Researcher: The binder covers a surface of a bacterial HicB family antitoxin that runs from a helix, across strands, to an acidic loop.

The target sequence is: MKLSDQYLKIVEWSEEDQCYIGHCPGLMLGGIHGDDEAKVYKELCKNVEEWIDIYNLDGTPIPKSTAGKKYSGKFNLRVGKELHEQLSIGALRKGESLNSYCLKMLQGLHSYHP

The starting 64-residue minibinder is: QESLSTYRKLYKLERRNLIKALELLEKKIENGIDPERMQERYNEVKETLEELESEYYEEVKKRQ

The predicted pose of the binder on its target:
Amino acid sequence: MKLSDQYLKIVEWSEEDQCYIGHCPGLMLGGIHGDDEAKVYKELCKNVEEWIDIYNLDGTPIPKSTAGKKYSGKFNLRVGKELHEQLSIGALRKGESLNSYCLKMLQGLHSYHP
Amino acid sequence: QESLSTYRKLYKLERRNLIKALELLEKKIENGIDPERMQERYNEVKETLEELESEYYEEVKKRQ
Repeated sequence: MKLSDQYLKIVEWSEEDQCYIGHCPGLMLGGIHGDDEAKVYKELCKNVEEWIDIYNLDGTPIPKSTAGKKYSGKFNLRVGKELHEQLSIGALRKGESLNSYCLKMLQGLHSYHP
Repeated sequence: QESLSTYRKLYKLERRNLIKALELLEKKIENGIDPERMQERYNEVKETLEELESEYYEEVKKRQ
């Protein structure tokens, strides 16, 4: 397994740029632009290896891996005292836990657009 | 703080990719592919390139 395999690589069509763009978030800044999806992926892989080689050559700590991460489903959010009170009262009125009440709102608002 | 050597090498890679993006957008403008929108995108990417170059110049100057 190559070190570059530990970094998430994304190639997607950009309506904004009318081309494919390859990204490697957390390692590479910017993207690889091109009209051929397969060629963009090849160039992306080459670029990721070049970025890694620079870190290794100079002995600079390489950014943490981004591929295959596990997510716990827990995170902390600071909402301020007023909103915290409003959410808590709203959950009580619905007969729900604060977590369940907030989760329903987040699920209803969040959408994934590939 | 990363070494100046590392910073210069990463800058060169990022700059190269931005220049390639500009070349692609310019070709689309020349070929009439949504040229008003592509010109707008070209200008945005050009600004990003200029910001990158400015930040690099100031950082190198600071370390002299």

How do they meet?

Modeller: The binder's first helix lies along target Trp51, Ile54 and Tyr55 and continues past target His33. Its second helix faces the loop carrying target Glu16 and Asp17. Structures and outcomes alike are computed, with binding effects predicted from modelled interfaces rather than measured. Each variant is compared with the template, the best design so far.

Researcher: What happens on swapping binder leucine 10 to tyrosine?

Modeller: The variant ranks lower. Tyr10, on the first helix, rests against target Trp51, Ile54 and Tyr55 as leucine does, but binder Ser5 and Thr6 lose hydrogen bonds involving target Asp58 and Thr60. The larger ring may nudge that end of the helix away.

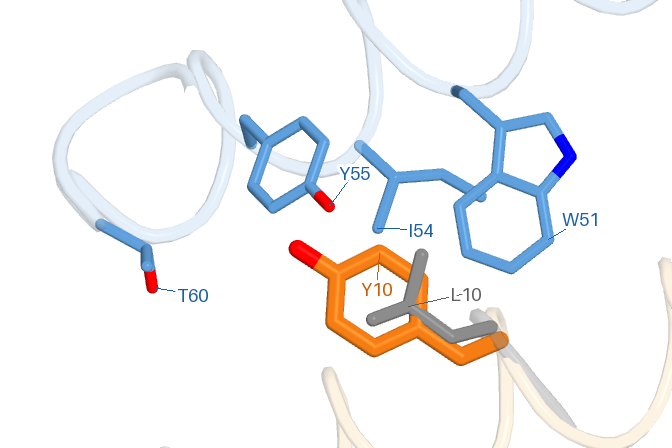
Leucine 10 (gray) to tyrosine (orange), with target Trp51, Ile54, Tyr55 and Thr60 in blue. Throughout, dashed lines are the polar contacts of just the one model drawn; the discussion ignores those that don't recur across predictions.

Researcher: And leucine 13 to valine, a turn further along?

Modeller: It ranks about level, so leucine stays. The shorter valine still touches target Glu50 and Trp51 but no longer reaches Ile54, apparently at little cost.

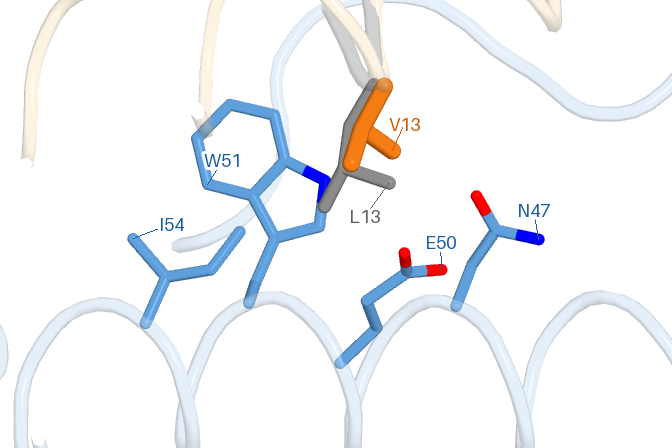
Leucine 13 to valine, beside target Glu50, Trp51 and Ile54.

Researcher: What about leucine 13 to lysine?

Modeller: That is predicted to weaken binding. Lysine keeps leucine's packing and adds a salt bridge to target Glu50, but target Asp58 loses its bonds to binder Ser5 and Lys9. The new pairing may not repay the cost of placing a charge against nonpolar side chains.

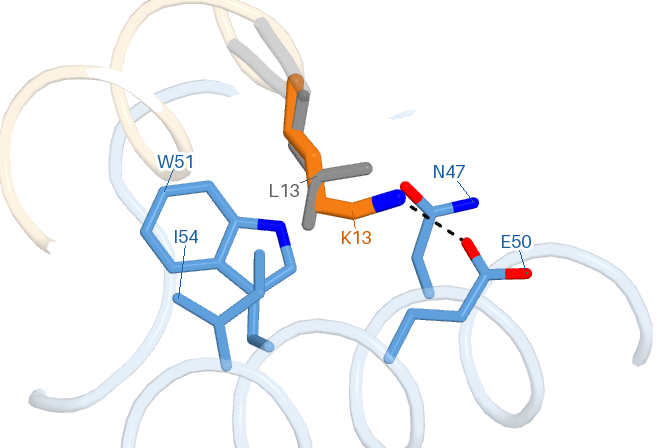
Leucine 13 to lysine, with target Glu50, Trp51 and Ile54.

Researcher: Late in the first helix, how does leucine 25 to phenylalanine fare?

Modeller: It scores above the template and is carried forward. Leucine only grazes target Asp17, whereas phenylalanine lies against it, and binder Arg37 gains contact with target Glu16. The broader side chain probably fills space beside the loop.

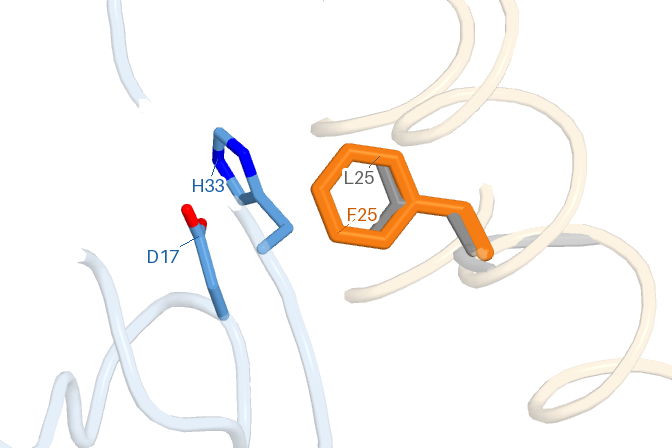
Leucine 25 to phenylalanine, near target Asp17 and His33.

Researcher: What does glutamate 2 to methionine do in the binder's opening loop?

Modeller: The ranking hardly moves, and the swap is set aside. A glancing contact with target Thr60 gives way to an equally faint one with Tyr55, while binder Ser5 loses its hydrogen bond to target Asp58.

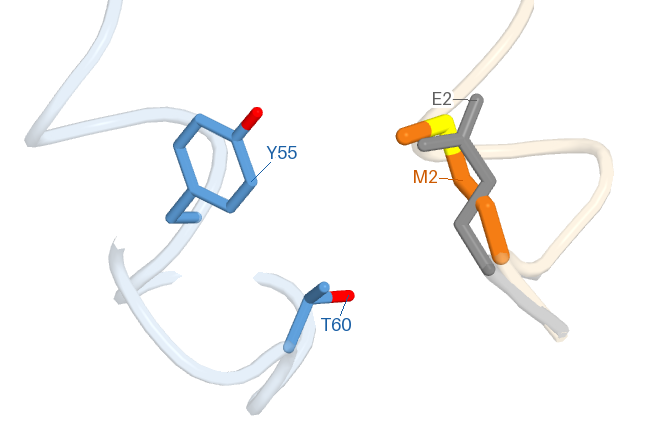
Glutamate 2 to methionine, with target Tyr55 and Thr60.

Researcher: And glutamate 14 to lysine, reversing a charge on the first helix?

Modeller: Predicted binding is about the same, so the template stands. Lysine keeps the contact with target Leu29 and also reaches Trp51, but binder Leu10 slips off target Tyr55.

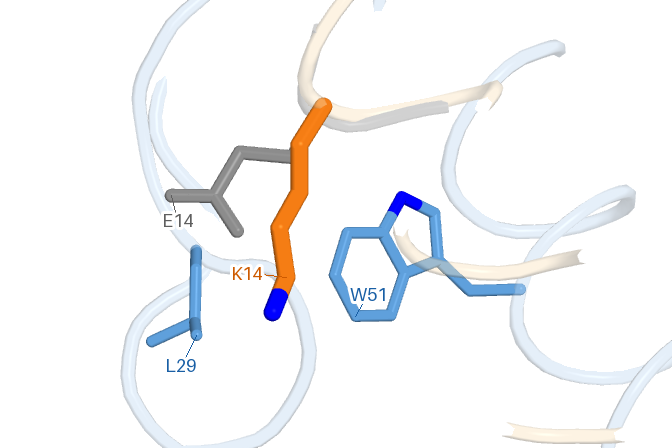
Glutamate 14 to lysine, beside target Leu29 and Trp51.

Researcher: How about leucine 13 to tyrosine?

Modeller: The modelled interaction gets weaker. Tyrosine retains the packing against target Glu50, Trp51 and Ile54 and adds a hydrogen bond to Glu50, so the contacts don't explain the decline.

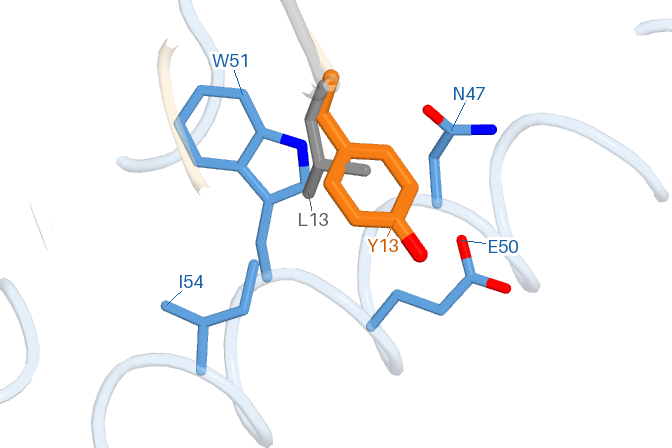
Leucine 13 to tyrosine, among target Glu50, Trp51 and Ile54.

Researcher: On the second helix, what comes of arginine 37 to tyrosine?

Modeller: It scores alongside the template and isn't kept. Both side chains lean on target Glu16, and a hydrogen bond moves from the target's backbone at Glu15 to that at Glu16. Binder Met38 loses contact with target Asp17 and Gln18.

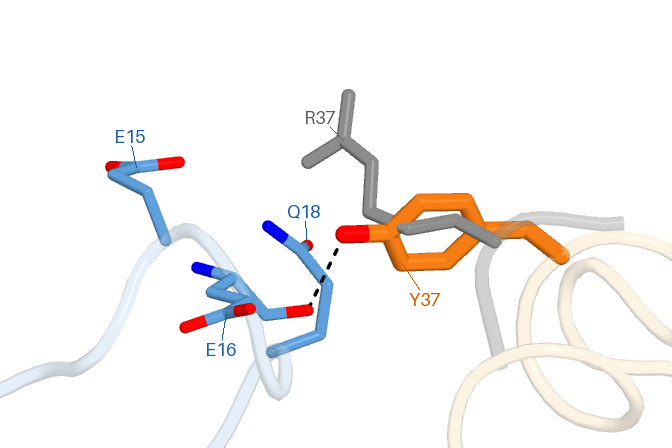
Arginine 37 to tyrosine, with target Glu15, Glu16 and Gln18.

Researcher: Suppose arginine 16 to methionine comes together with methionine 38 to lysine, one on each helix?

Modeller: That variant is less likely to bind, by the model. Binder Met16 gives up arginine's salt bridge to target Glu50 and finds no lasting partner. Lys38 still touches target Asp17, but trades packing against Gln18 for a hydrogen bond to the backbone of target Glu16. Binder Phe25 gains contact with target His33. Either swap, or both, could be responsible.

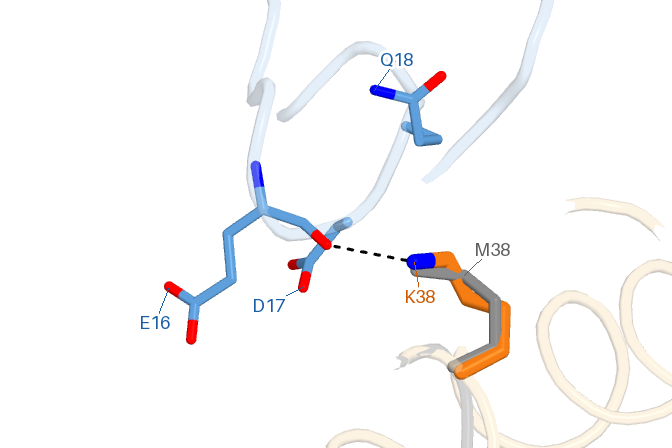
Methionine 38 to lysine, beside target Glu16, Asp17 and Gln18.

Researcher: What follows from leucine 10 to proline?

Modeller: It scores below the template. Proline touches target Trp51 and Ile54 but misses Tyr55. Although binder Glu14 now reaches target Trp51, binder Ser5 and Thr6 lose their hydrogen bonds to target Asp58. Proline lacks the backbone hydrogen that a helix uses for bonding, so local distortion is plausible.

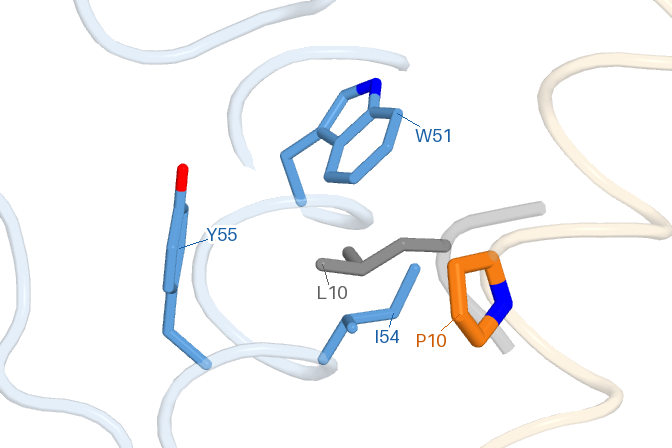
Leucine 10 to proline, with target Trp51, Ile54 and Tyr55.

Researcher: And glutamate 14 to arginine?

Modeller: This is predicted to strengthen binding, and it joins the template. Arg14 lies against target Trp51 as well as Leu29, binder Arg16 gains a hydrogen bond to target Asn47, and binder Leu10 leaves target Tyr55. Lysine reaches the same partners without benefit, so positive charge alone seems insufficient. Arginine's flat guanidinium group may suit the tryptophan ring better.

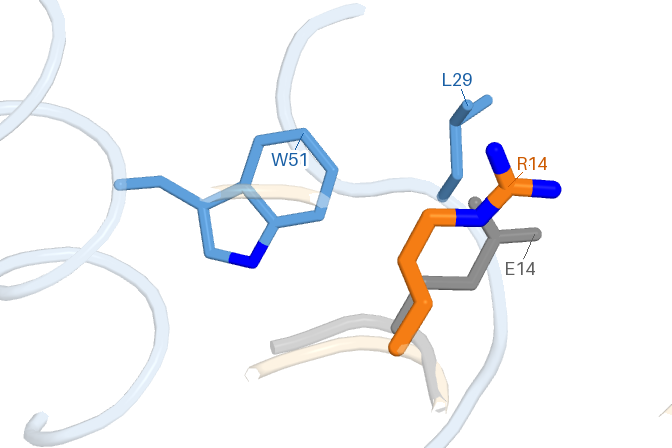
Glutamate 14 to arginine, beside target Leu29 and Trp51.

Researcher: What about glutamate 44 to lysine, on the second helix?

Modeller: The rank is essentially unchanged, and glutamate stays. The swap removes a negative charge near target Glu16, but lysine makes no persistent contact, suggesting that this repulsion matters little.

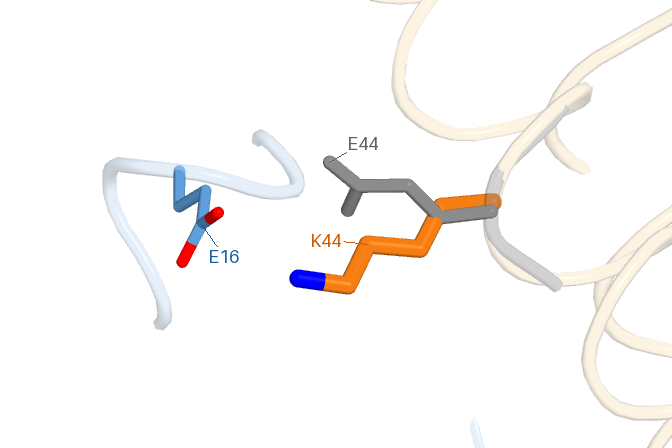
Glutamate 44 to lysine, with target Glu16.

Researcher: Back on the first helix, how does lysine 9 to arginine compare?

Modeller: It scores about even, so lysine remains. Arginine keeps touching target Ile54 and adds Leu57, but loses the salt bridge to Asp58. Nearby, binder Ser3 gains a hydrogen bond to target Asp58 while binder Thr6 stops packing there. Gains and losses may cancel.

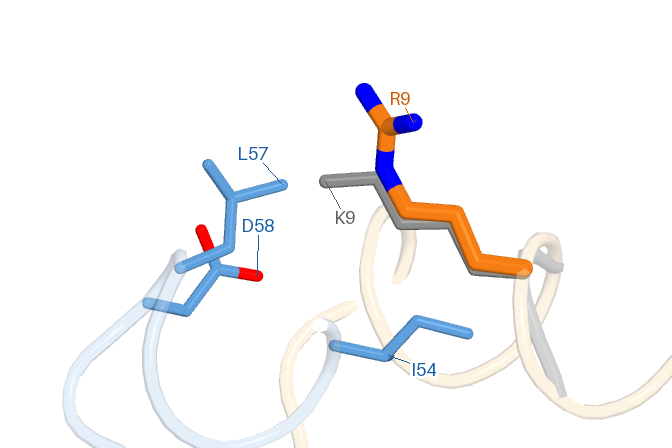
Lysine 9 to arginine, near target Ile54, Leu57 and Asp58.

Researcher: Suppose glutamate 2 to methionine is paired with threonine 6 to alanine?

Modeller: The variant ranks higher and becomes the template. Met2 settles against target Tyr55, where glutamate has no stable partner. Ala6, early in the first helix, still touches target Asp58 but gives up threonine's hydrogen bonds to Asp58 and Thr60. Target Asp58 now bonds with binder Ser3 instead of Ser5 and Lys9, and binder Arg16 loses target Asn47. Methionine alone is neutral on an earlier template and alanine has no solo variant, so the credit goes to the pair.

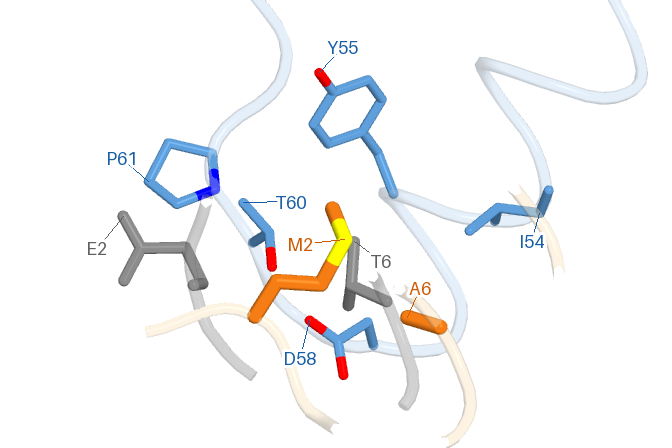
Threonine 6 to alanine and glutamate 2 to methionine, with target Tyr55, Asp58 and Thr60.

Researcher: What does arginine 37 to histidine do?

Modeller: The modelled interaction holds steady, and the template stands. Histidine preserves the packing against target Glu16 and adds a hydrogen bond to its backbone, while binder Arg41 stops packing against target Asp17.

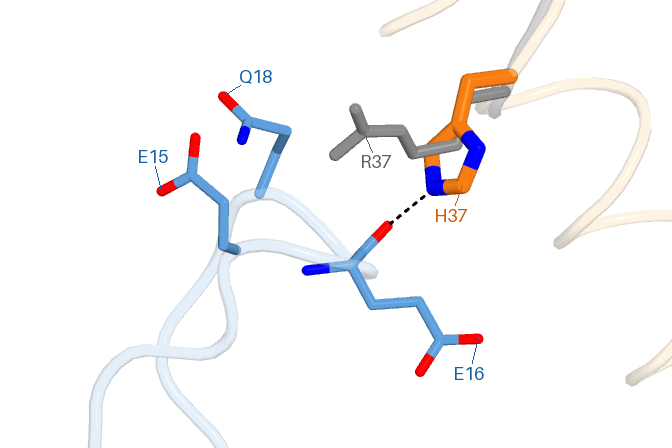
Arginine 37 to histidine, beside target Glu15, Glu16 and Gln18.

Researcher: And leucine 13 to aspartate with arginine 37 to asparagine?

Modeller: That variant ranks far lower. Asp13 hydrogen-bonds to target Trp51, but loses leucine's packing and puts a negative charge beside target Glu50. Asn37 trades packing against target Glu16 for a bond to its backbone, and binder Arg41 loses its salt bridge there. Repulsion and lost nonpolar contact at 13 are plausible causes, though neither swap is isolated.

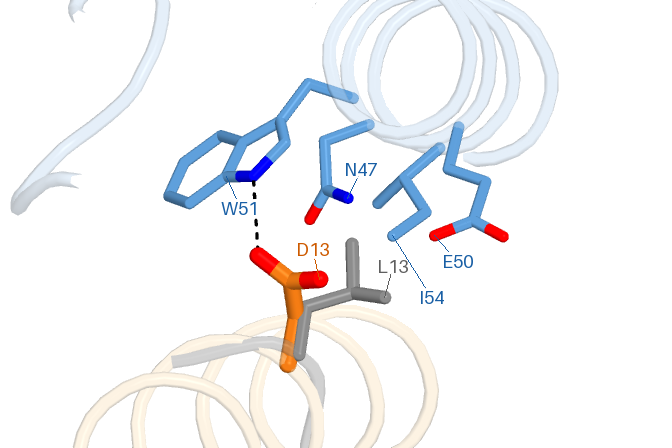
Leucine 13 to aspartate, with target Glu50, Trp51 and Ile54.

Researcher: How about arginine 37 to glutamine?

Modeller: It is about as likely to bind, by the model, so arginine stays. Glutamine still rests on target Glu16 and adds hydrogen bonds to the target's backbone at Glu15 and Glu16, while binder Arg41 loses its packing against target Asp17.

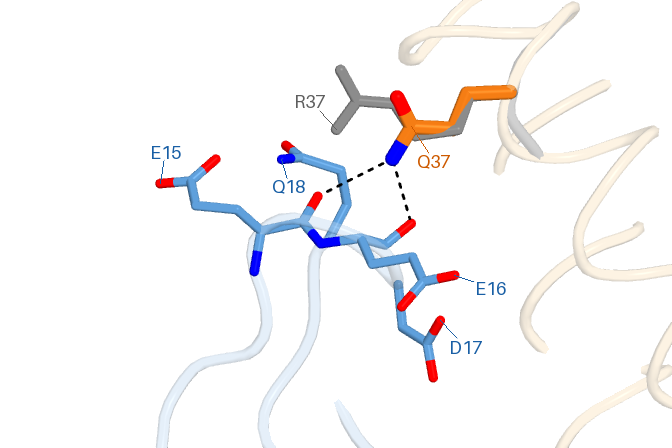
Arginine 37 to glutamine, near target Glu15, Glu16 and Asp17.

Researcher: What happens with methionine 38 to histidine?

Modeller: The modelled interaction gets much weaker. Methionine's packing against target Asp17 and Gln18 is replaced by contact with Glu16 and a hydrogen bond to Asp17. On the first helix, binder Asn17 leaves target Asn47 for Leu29 and Gly30, while binder Ala21 and Leu24 lose target His33 and Gly34, respectively. The rigid, polar ring may shift how the whole binder sits.

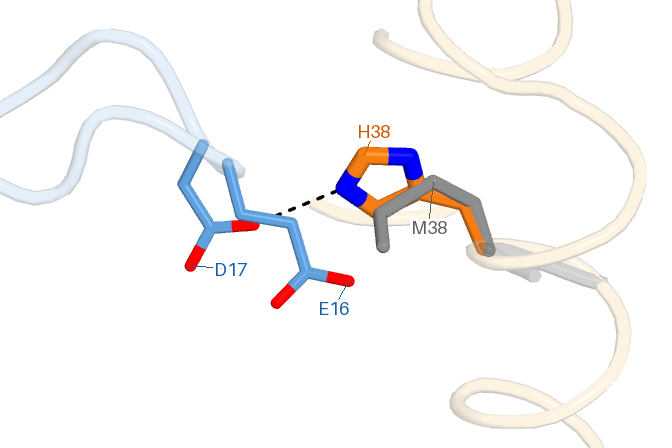
Methionine 38 to histidine, with the old binder overlaid on the new pose beside target Glu16 and Asp17.

Researcher: Which design is best overall?

Modeller: The one combining leucine 25 to phenylalanine, glutamate 14 to arginine, glutamate 2 to methionine and threonine 6 to alanine. It scores far above the start, and its interface is predicted with confidence.

Its sequence is: QMSLSAYRKLYKLRRRNLIKALELFEKKIENGIDPERMQERYNEVKETLEELESEYYEEVKKRQ

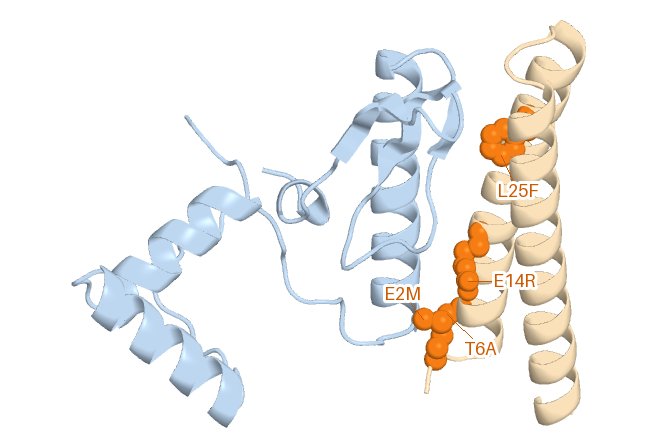
The final complex, with the target pale blue, the binder pale orange and the changed side chains as orange spheres.

Researcher: So what does this target want from a binder?

Modeller: The predictions favor aliphatic side chains at binder positions 10 and 13, against the target helix around Trp51 and Ile54: leucine at both, with valine tolerated at 13. They favor arginine at 14 over target Leu29 and Trp51, and binder Met2 together with Ala6 near target Tyr55 and Asp58. At the acidic loop, they prefer phenylalanine at 25 and flexible methionine at 38.

Binder Arg16, Lys28 and Arg41 supply salt bridges to the target's acidic residues, though no variant isolates their worth. Position 37 accepts varied side chains, and 9 and 44 each tolerate a swap.

The predictions argue against tyrosine or proline at 10, lysine, tyrosine and probably aspartate at 13, and histidine at 38. At 13 and 38, they favor keeping a well-fitting nonpolar side chain over gaining a hydrogen bond or salt bridge.